A valine near the end of a helix sits at the heart of this site on bacterial arsenate reductase, where a 125-residue nanobody meets the helix and the strand that follows it.

Target sequence: MPLTVTLYHNNRCSKSRAALSLLQVRGVKTKVVDYLHSPPSFDELQSIFEKLGAESPRVMMRVKDDLYCELGLDNPDLSNDDLLRAVAEHPKLLERPIVVSGDKAAIGRPLENIEALL

Starting nanobody: QVQLQESGGGLVQAGGSLRLSCAASGRSVSDYNMGWFRKAPGKEREFVAAINAEGGDTYYADSVKGRFAFSRDNAKNTVYLQMNSLKPEDTAVYYCVAAPPVTDSDGIIEPYLYWGQGTQVTVSS

A model of the two together, with the target as the first chain:
């Protein structure tokens, strides 16, 4: 199993900071990705989506953000790729924190989802 | 740098309670994310609980949630693990840990944990 997990992180987000703190006290080597300044590519987002095992990329999106509404992303006719491409183009749409460990990922809302992954 | 000493372990009947203490020296506990791990014979060391330096939020393994409570007393430079409704499965050596918080939030972070010597908790049936 991986010795290093990846954390998609925004230091201005209290839940994201709590996820980092948990990983630290758990002694987990962590690749921290400041996704607003180092935006994940479409391929990375697709990989995260697959590892989440969710039915829609909307689980990894900030669906209450004004930009989500402005871009019409609630439209049910949009494909998964359309949604992931929107996140690639607009990184602020990415839900956080997200932890990726090997073939699995979890969204730290609640933070206990990350504990289950460790 | 920081040195940790656990106390409060012992023998207790199932259903009973114990309070573990972890006294820190060299540095303030308020500077660290603090945690408890435990190691039972024949099992890998497992996470029990954590308390963040920032905000004092607490986190628990599912096996202890609702039964254990983690707290910090900065004036005494000590953290506590209150363990209620103890079960024989809680029998283990309990270790206090301290992890420095990260000041940079991009790149590879390799945590360095400061460990106490451990205190034995034995829960009889």
């Amino acid at each position: 199993m991986p010795l290093t997990v990846t954390l998609y992180h925004n230091n201005r987000c209290s839940k994201s900071r709590a996820a980092l703190s948990l990983l630290q006290v758990r002694g987990v080597k962590t690749k921290v990705v400041d996704y607003l300044h180092s935006p994940p590519s479409f391929d990375e987002l697709q990989s995260i989506f697959e590892k989440l095992g969710a039915e829609s990329p909307r689980v990894m999106m900030r669906v209450k953000d004004d930009l989500y509404c402005e871009l019409g992303l609630d439209n049910p006719d949009l494909s998964n790729d359309d949604l992931l491409r929107a996140v690639a183009e607009h990184p602020k749409l990415l839900e956080r924190p997200i932890v990726v460990s090997g073939d699995k990922a979890a969204i730290g809302r609640p933070l206990e989802n990350i504990e289950a992954l460790l | 740098q920081v040195q940790l000493q656990e106390s409060g372990g012992g023998l207790v009947q199932a259903g009973g309670s114990l309070r573990l203490s972890c006294a820190a020296s060299g540095r303030s506990v308020s500077d660290y994310n603090m945690g408890w791990f435990r190691k039972a014979p024949g099992k890998e060391r497992e996470f029990v609980a954590a308390i963040n330096a920032e905000g004092g939020d607490t986190y628990y393994a599912d096996s202890v949630k609702g039964r254990f409570a983690f707290s910090r007393d900065n004036a005494k430079n000590t953290v506590y693990l209150q363990m209620n409704s103890l079960k024989p499965e809680d029998t283990a050596v309990y270790y206090c840990v301290a992890a420095p918080p990260v000041t940079d939030s991009d790149g590879i972070i390799e945590p360095y944990l400061y460990w106490g010597q451990g205190t034995q908790v034995t829960v009889s049936s």

Numbering is sequential along each chain, without an antibody scheme. All structures and binding outcomes here are computed, and none has been measured.

The valine is target Val25, approached by nanobody Ala50, Ala99 and Leu113. Framework Phe37 and Phe47 lie against target Arg26, while CDR3 runs along the target strand, making backbone hydrogen bonds to Thr30 and Val32. Each round alters the baseline, the best design so far.

Round 1 combines Y59M in CDR2 with S105T in CDR3 and is expected to enhance affinity. Where Tyr59 touches target Leu111, methionine also reaches Leu22 and Glu115, suggesting that a flexible nonpolar chain suits this leucine-lined patch. Thr105 keeps serine's contact with target Asn11 and adds His9. Either substitution could be responsible, and both enter the baseline.

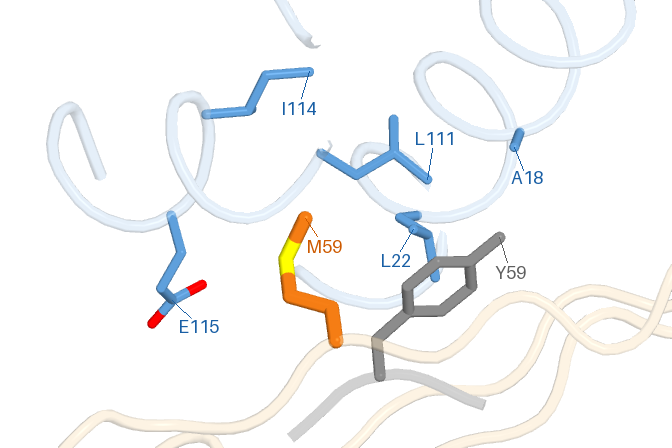
Y59M near target Leu22, Leu111 and Glu115, with the old side chain gray, the new one orange and target residues blue. Dashes in these pictures mark polar contacts in a single prediction; the text follows the consensus of the predictions, so the two can differ.

Round 2, T105V with I108M in CDR3, is expected to leave affinity about the same. Valine, lacking threonine's hydroxyl, gives up target His9 and Asn11 and only grazes Val32. Met108 retains isoleucine's contacts with target Lys29 and Lys31 and adds Thr4. The changes may offset each other or both matter little, and neither is kept.

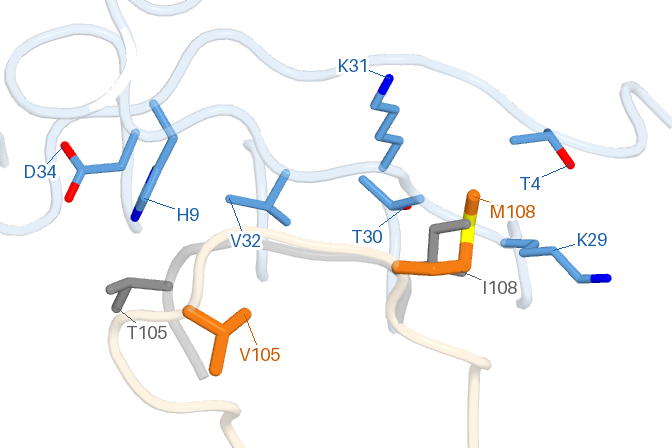
T105V and I108M near target Thr4, His9, Lys29, Lys31 and Val32.

A large reduction in affinity is predicted for round 3, which pairs T105N with G107V. Asn105 has no lasting target contact. Val107 preserves glycine's backbone hydrogen bond to target Val32, but nanobody Asp106 loses target Asp34 and nanobody Val102 loses target Leu20. A branched residue replacing glycine may distort the loop, though the pair leaves the cause open.

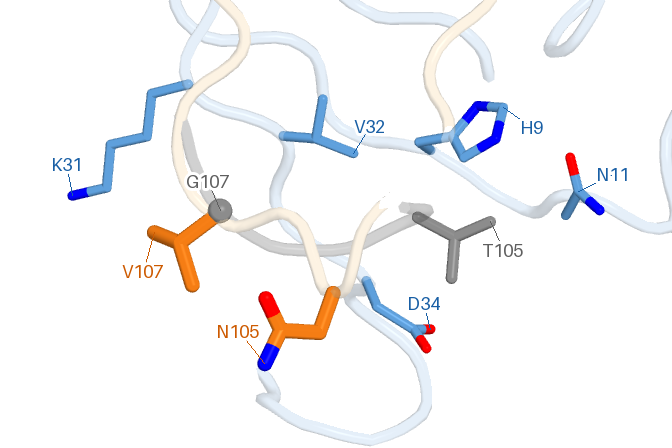
T105N and G107V near target His9, Asn11, Val32 and Asp34.

In round 4, G107L and P111K together are expected to reduce affinity sharply. The complex cannot be placed reliably, so there are no new contacts to read. In the baseline, Gly107 bonds to the target strand and Pro111 rests against target Gln24, Gly27, Val28 and Lys29. Both residues have unusual backbone preferences that could shape CDR3.

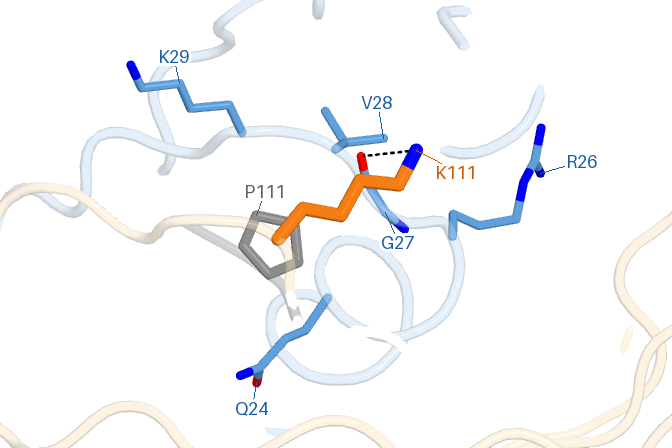
P111K near target Gln24, Gly27, Val28 and Lys29.

Round 5 makes D106M alone, with little change expected in affinity. Asp106 lies against target Asp34 and hydrogen-bonds to its backbone, whereas methionine finds no stable partner. Neighboring Thr105 also loses target Asn11. These contacts at the loop's tip appear dispensable, and the baseline stands.

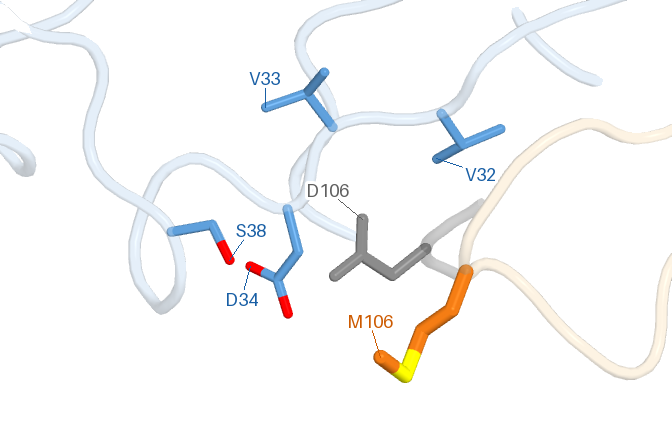
D106M near target Val32, Val33, Asp34 and Ser38.

The CDR3 substitutions P111I and L113I, in round 6, are expected to reduce affinity greatly. No dependable binding arrangement emerges. Pro111 normally covers the turn after the target helix, with Leu113 beside target Val25. Isoleucine keeps both positions nonpolar, so shape or backbone geometry probably matters at one or both.

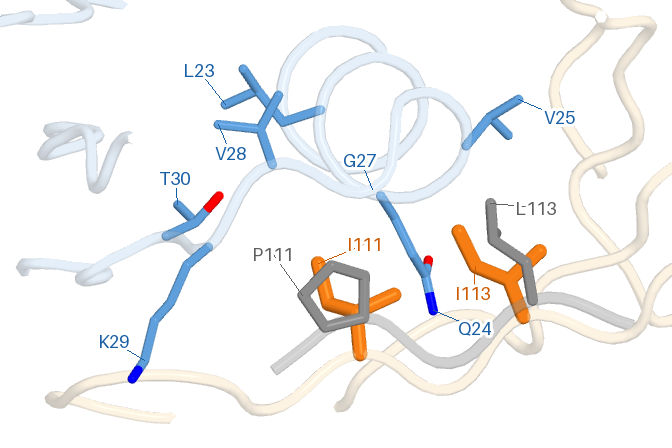
P111I and L113I near target Gln24, Val25, Gly27 and Lys29.

Round 7 brings T58V in CDR2 and D106Y, and predicted affinity is essentially unchanged. Val58 loses threonine's faint contact with target Glu112. Tyr106 spreads beyond target Asp34 to His9, Val32 and Val33, and hydrogen-bonds to the backbone of Asn11. The wider footprint brings no evident benefit, and the pair is set aside.

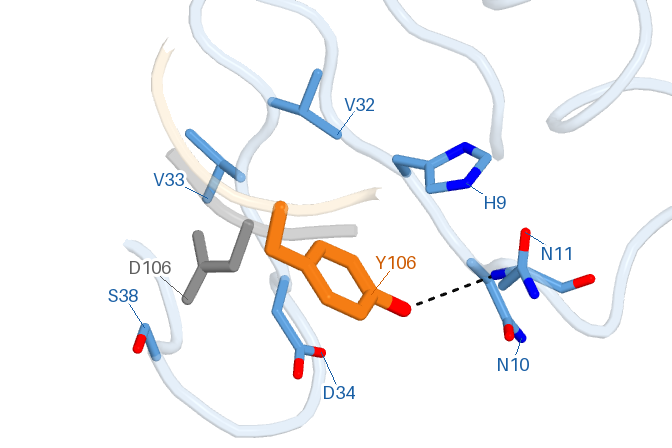
D106Y near target His9, Asn11, Val32, Val33 and Asp34.

With I109V and E110S in round 8, affinity is expected to hold steady. The shorter Val109 loses target Leu20 and Val32 but keeps the backbone bond to Thr30. Ser110 gives up glutamate's salt bridge to target Lys29, while a bridge appears between nanobody Lys65 and target Glu112. Backbone pairing may matter more here than these side chains. The baseline stays.

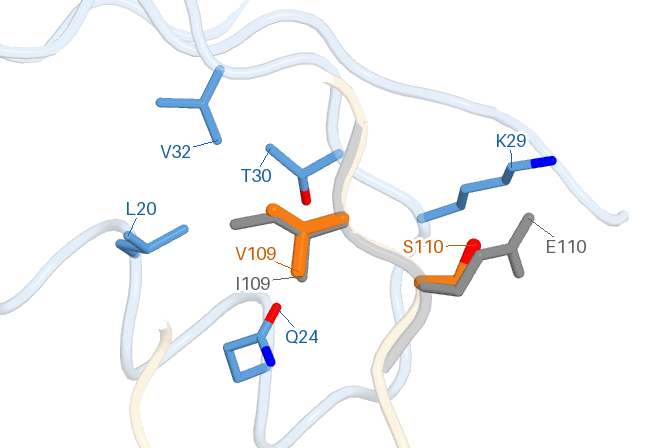
I109V and E110S near target Leu20, Lys29, Thr30 and Val32.

Round 9, M59N plus P111G, is expected to reduce affinity substantially. The short, polar Asn59 loses target Leu111 and only brushes Leu22, Arg26 and Glu115. Gly111 leaves target Gln24 and scarcely meets the turn that proline covers. Each substitution removes nonpolar surface, and glycine may also loosen CDR3, but their effects cannot be separated.

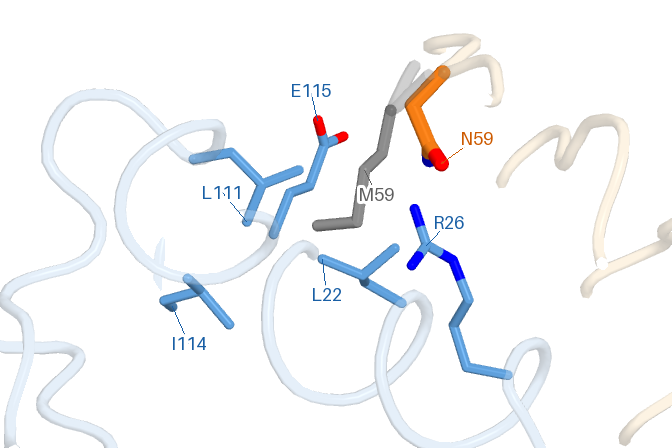
M59N near target Leu22, Arg26, Leu111 and Glu115.

V97T and D106E, both in CDR3, make up round 10 and are expected to have little effect on affinity. Thr97 loses valine's marginal contact with target Val25. Glu106 trades aspartate's bond to the target backbone for one to Ser38, but puts its negative charge close to target Asp34. Attraction and repulsion may cancel, and neither substitution is retained.

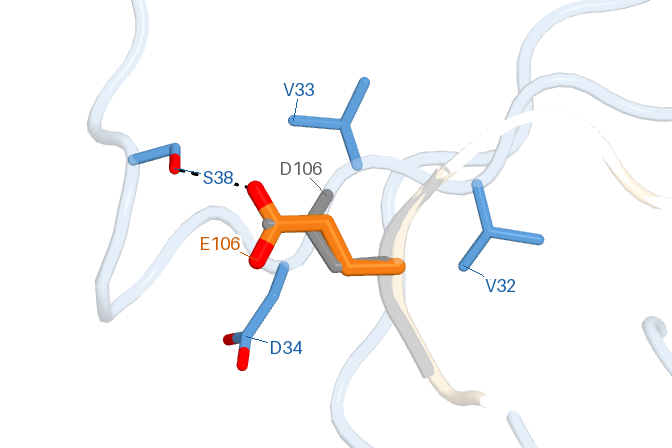
D106E near target Val32, Asp34 and Ser38.

Round 11 tests G107W alone, and a steep fall in affinity is expected. The nanobody has no credible modelled placement. Since glycine bonds to target Val32 through its backbone, the likely explanation is that this position needs glycine's flexibility or lacks room for a bulky side chain. That also fits the rounds containing valine and leucine here.

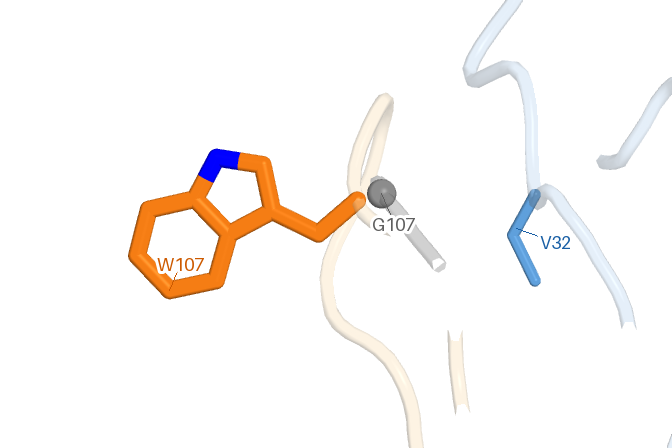
G107W beside target Val32.

In round 12, the CDR1 substitution N33Q is expected to reduce affinity. Like asparagine, glutamine touches and hydrogen-bonds to target Ser21, and it adds Gln24. The contacts do not explain the loss, although a longer chain may fit less comfortably against the helix.

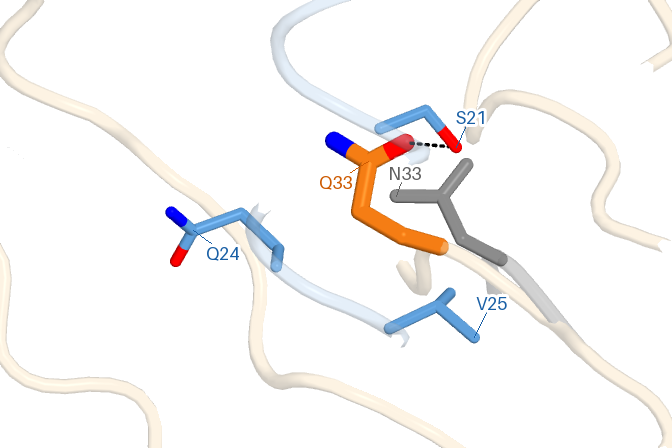
N33Q near target Ser21, Gln24 and Val25.

Lower affinity is the prediction for round 13, N33H with T105S. His33 touches target Ser21, Gln24 and Val25 but lacks asparagine's hydrogen bond. Ser105 keeps target Asn11 and loses His9, and nanobody Asp106 loses its bond to the target backbone. The ring may crowd the helix, or threonine's methyl group may be missed.

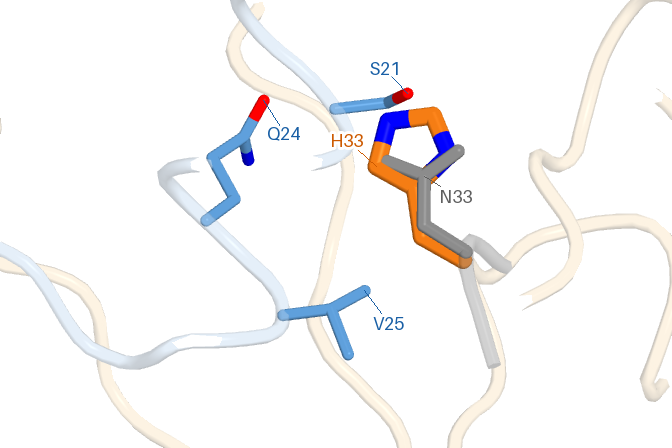
N33H near target Ser21, Gln24 and Val25.

Round 14 introduces N52L in CDR2, which is expected to enhance affinity. Asparagine only skims target Ala18 and Ser21, while leucine settles against both, plausibly burying more nonpolar surface on the helix. Nanobody Asn33 gains target Val25 as Phe37 and Ala50 lose it. Asn33 also loses its hydrogen bond to target Ser21, so that bond appears inessential. Leu52 joins the baseline.

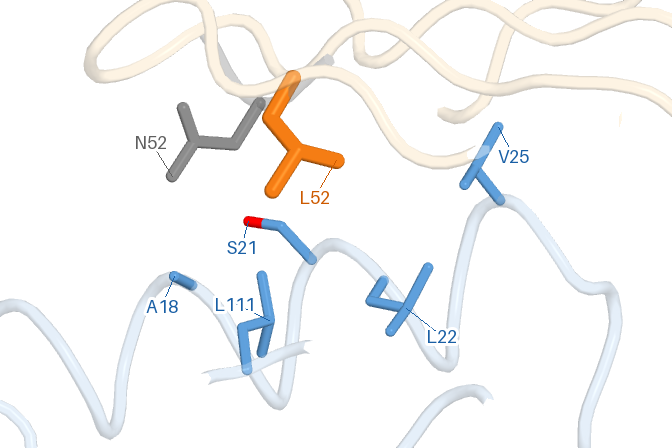
N52L near target Ala18, Ser21, Leu22 and Val25.

N33S and I109F, paired in round 15, are expected to reduce affinity. Ser33 keeps target Val25 but no longer reaches Ser21. Phe109 preserves the backbone bond to target Thr30 and the contact with Val32, and extends to Leu20 and Gln24. Serine may be too short or the ring too bulky, and the baseline is retained.

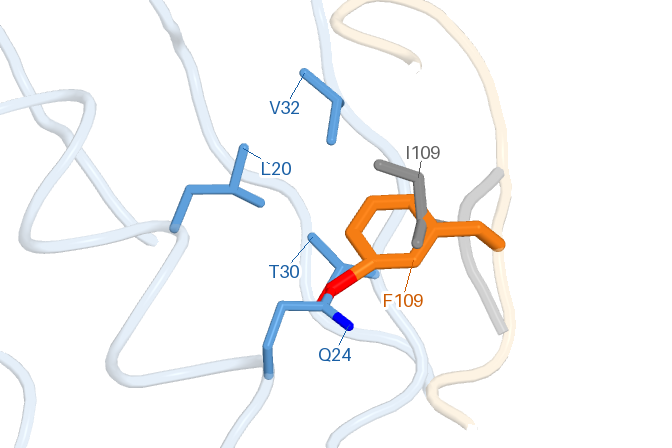
I109F near target Leu20, Gln24, Thr30 and Val32.

The best design overall is that of round 14, carrying N52L, Y59M and S105T. Its modelled interface is confident, and its predicted affinity is far higher than that of the starting nanobody.

Final nanobody: QVQLQESGGGLVQAGGSLRLSCAASGRSVSDYNMGWFRKAPGKEREFVAAILAEGGDTMYADSVKGRFAFSRDNAKNTVYLQMNSLKPEDTAVYYCVAAPPVTDTDGIIEPYLYWGQGTQVTVSS

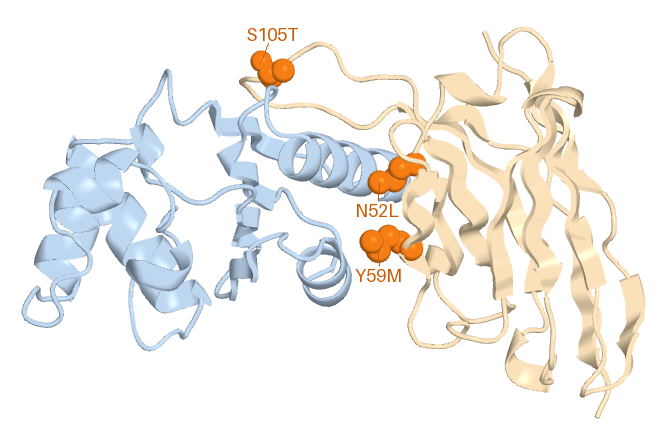
The final complex, with the target pale blue, the nanobody pale orange and the side chains changed by N52L, Y59M and S105T as orange spheres.

On this target, the predictions favor nonpolar CDR2 side chains against the helices: leucine at nanobody position 52 over target Ala18 and Ser21, and methionine at 59 over Leu22 and Leu111. Leucine has the clearer support, since methionine arrives together with Thr105. Asparagine is the preferred residue at nanobody position 33, where glutamine alone, and histidine or serine in combination, lower predicted affinity. Framework Phe37 and Phe47 against target Arg26, and the salt bridge from nanobody Glu54 to target Arg17, persist in the final design but are untested.

The predictions also favor a CDR3 that keeps its backbone paired with target Thr30 and Val32. Gly107 is best left free of bulky replacements. Pro111 is worth preserving too, since every design lacking it fares much worse, although it is never changed alone. Nanobody position 106 accepts acidic, aliphatic and aromatic side chains, and the salt bridge from Glu110 to target Lys29 appears optional. Extra contacts at the loop's tip bring little predicted gain, and substitutions that could disturb the loop's shape are the main thing to avoid.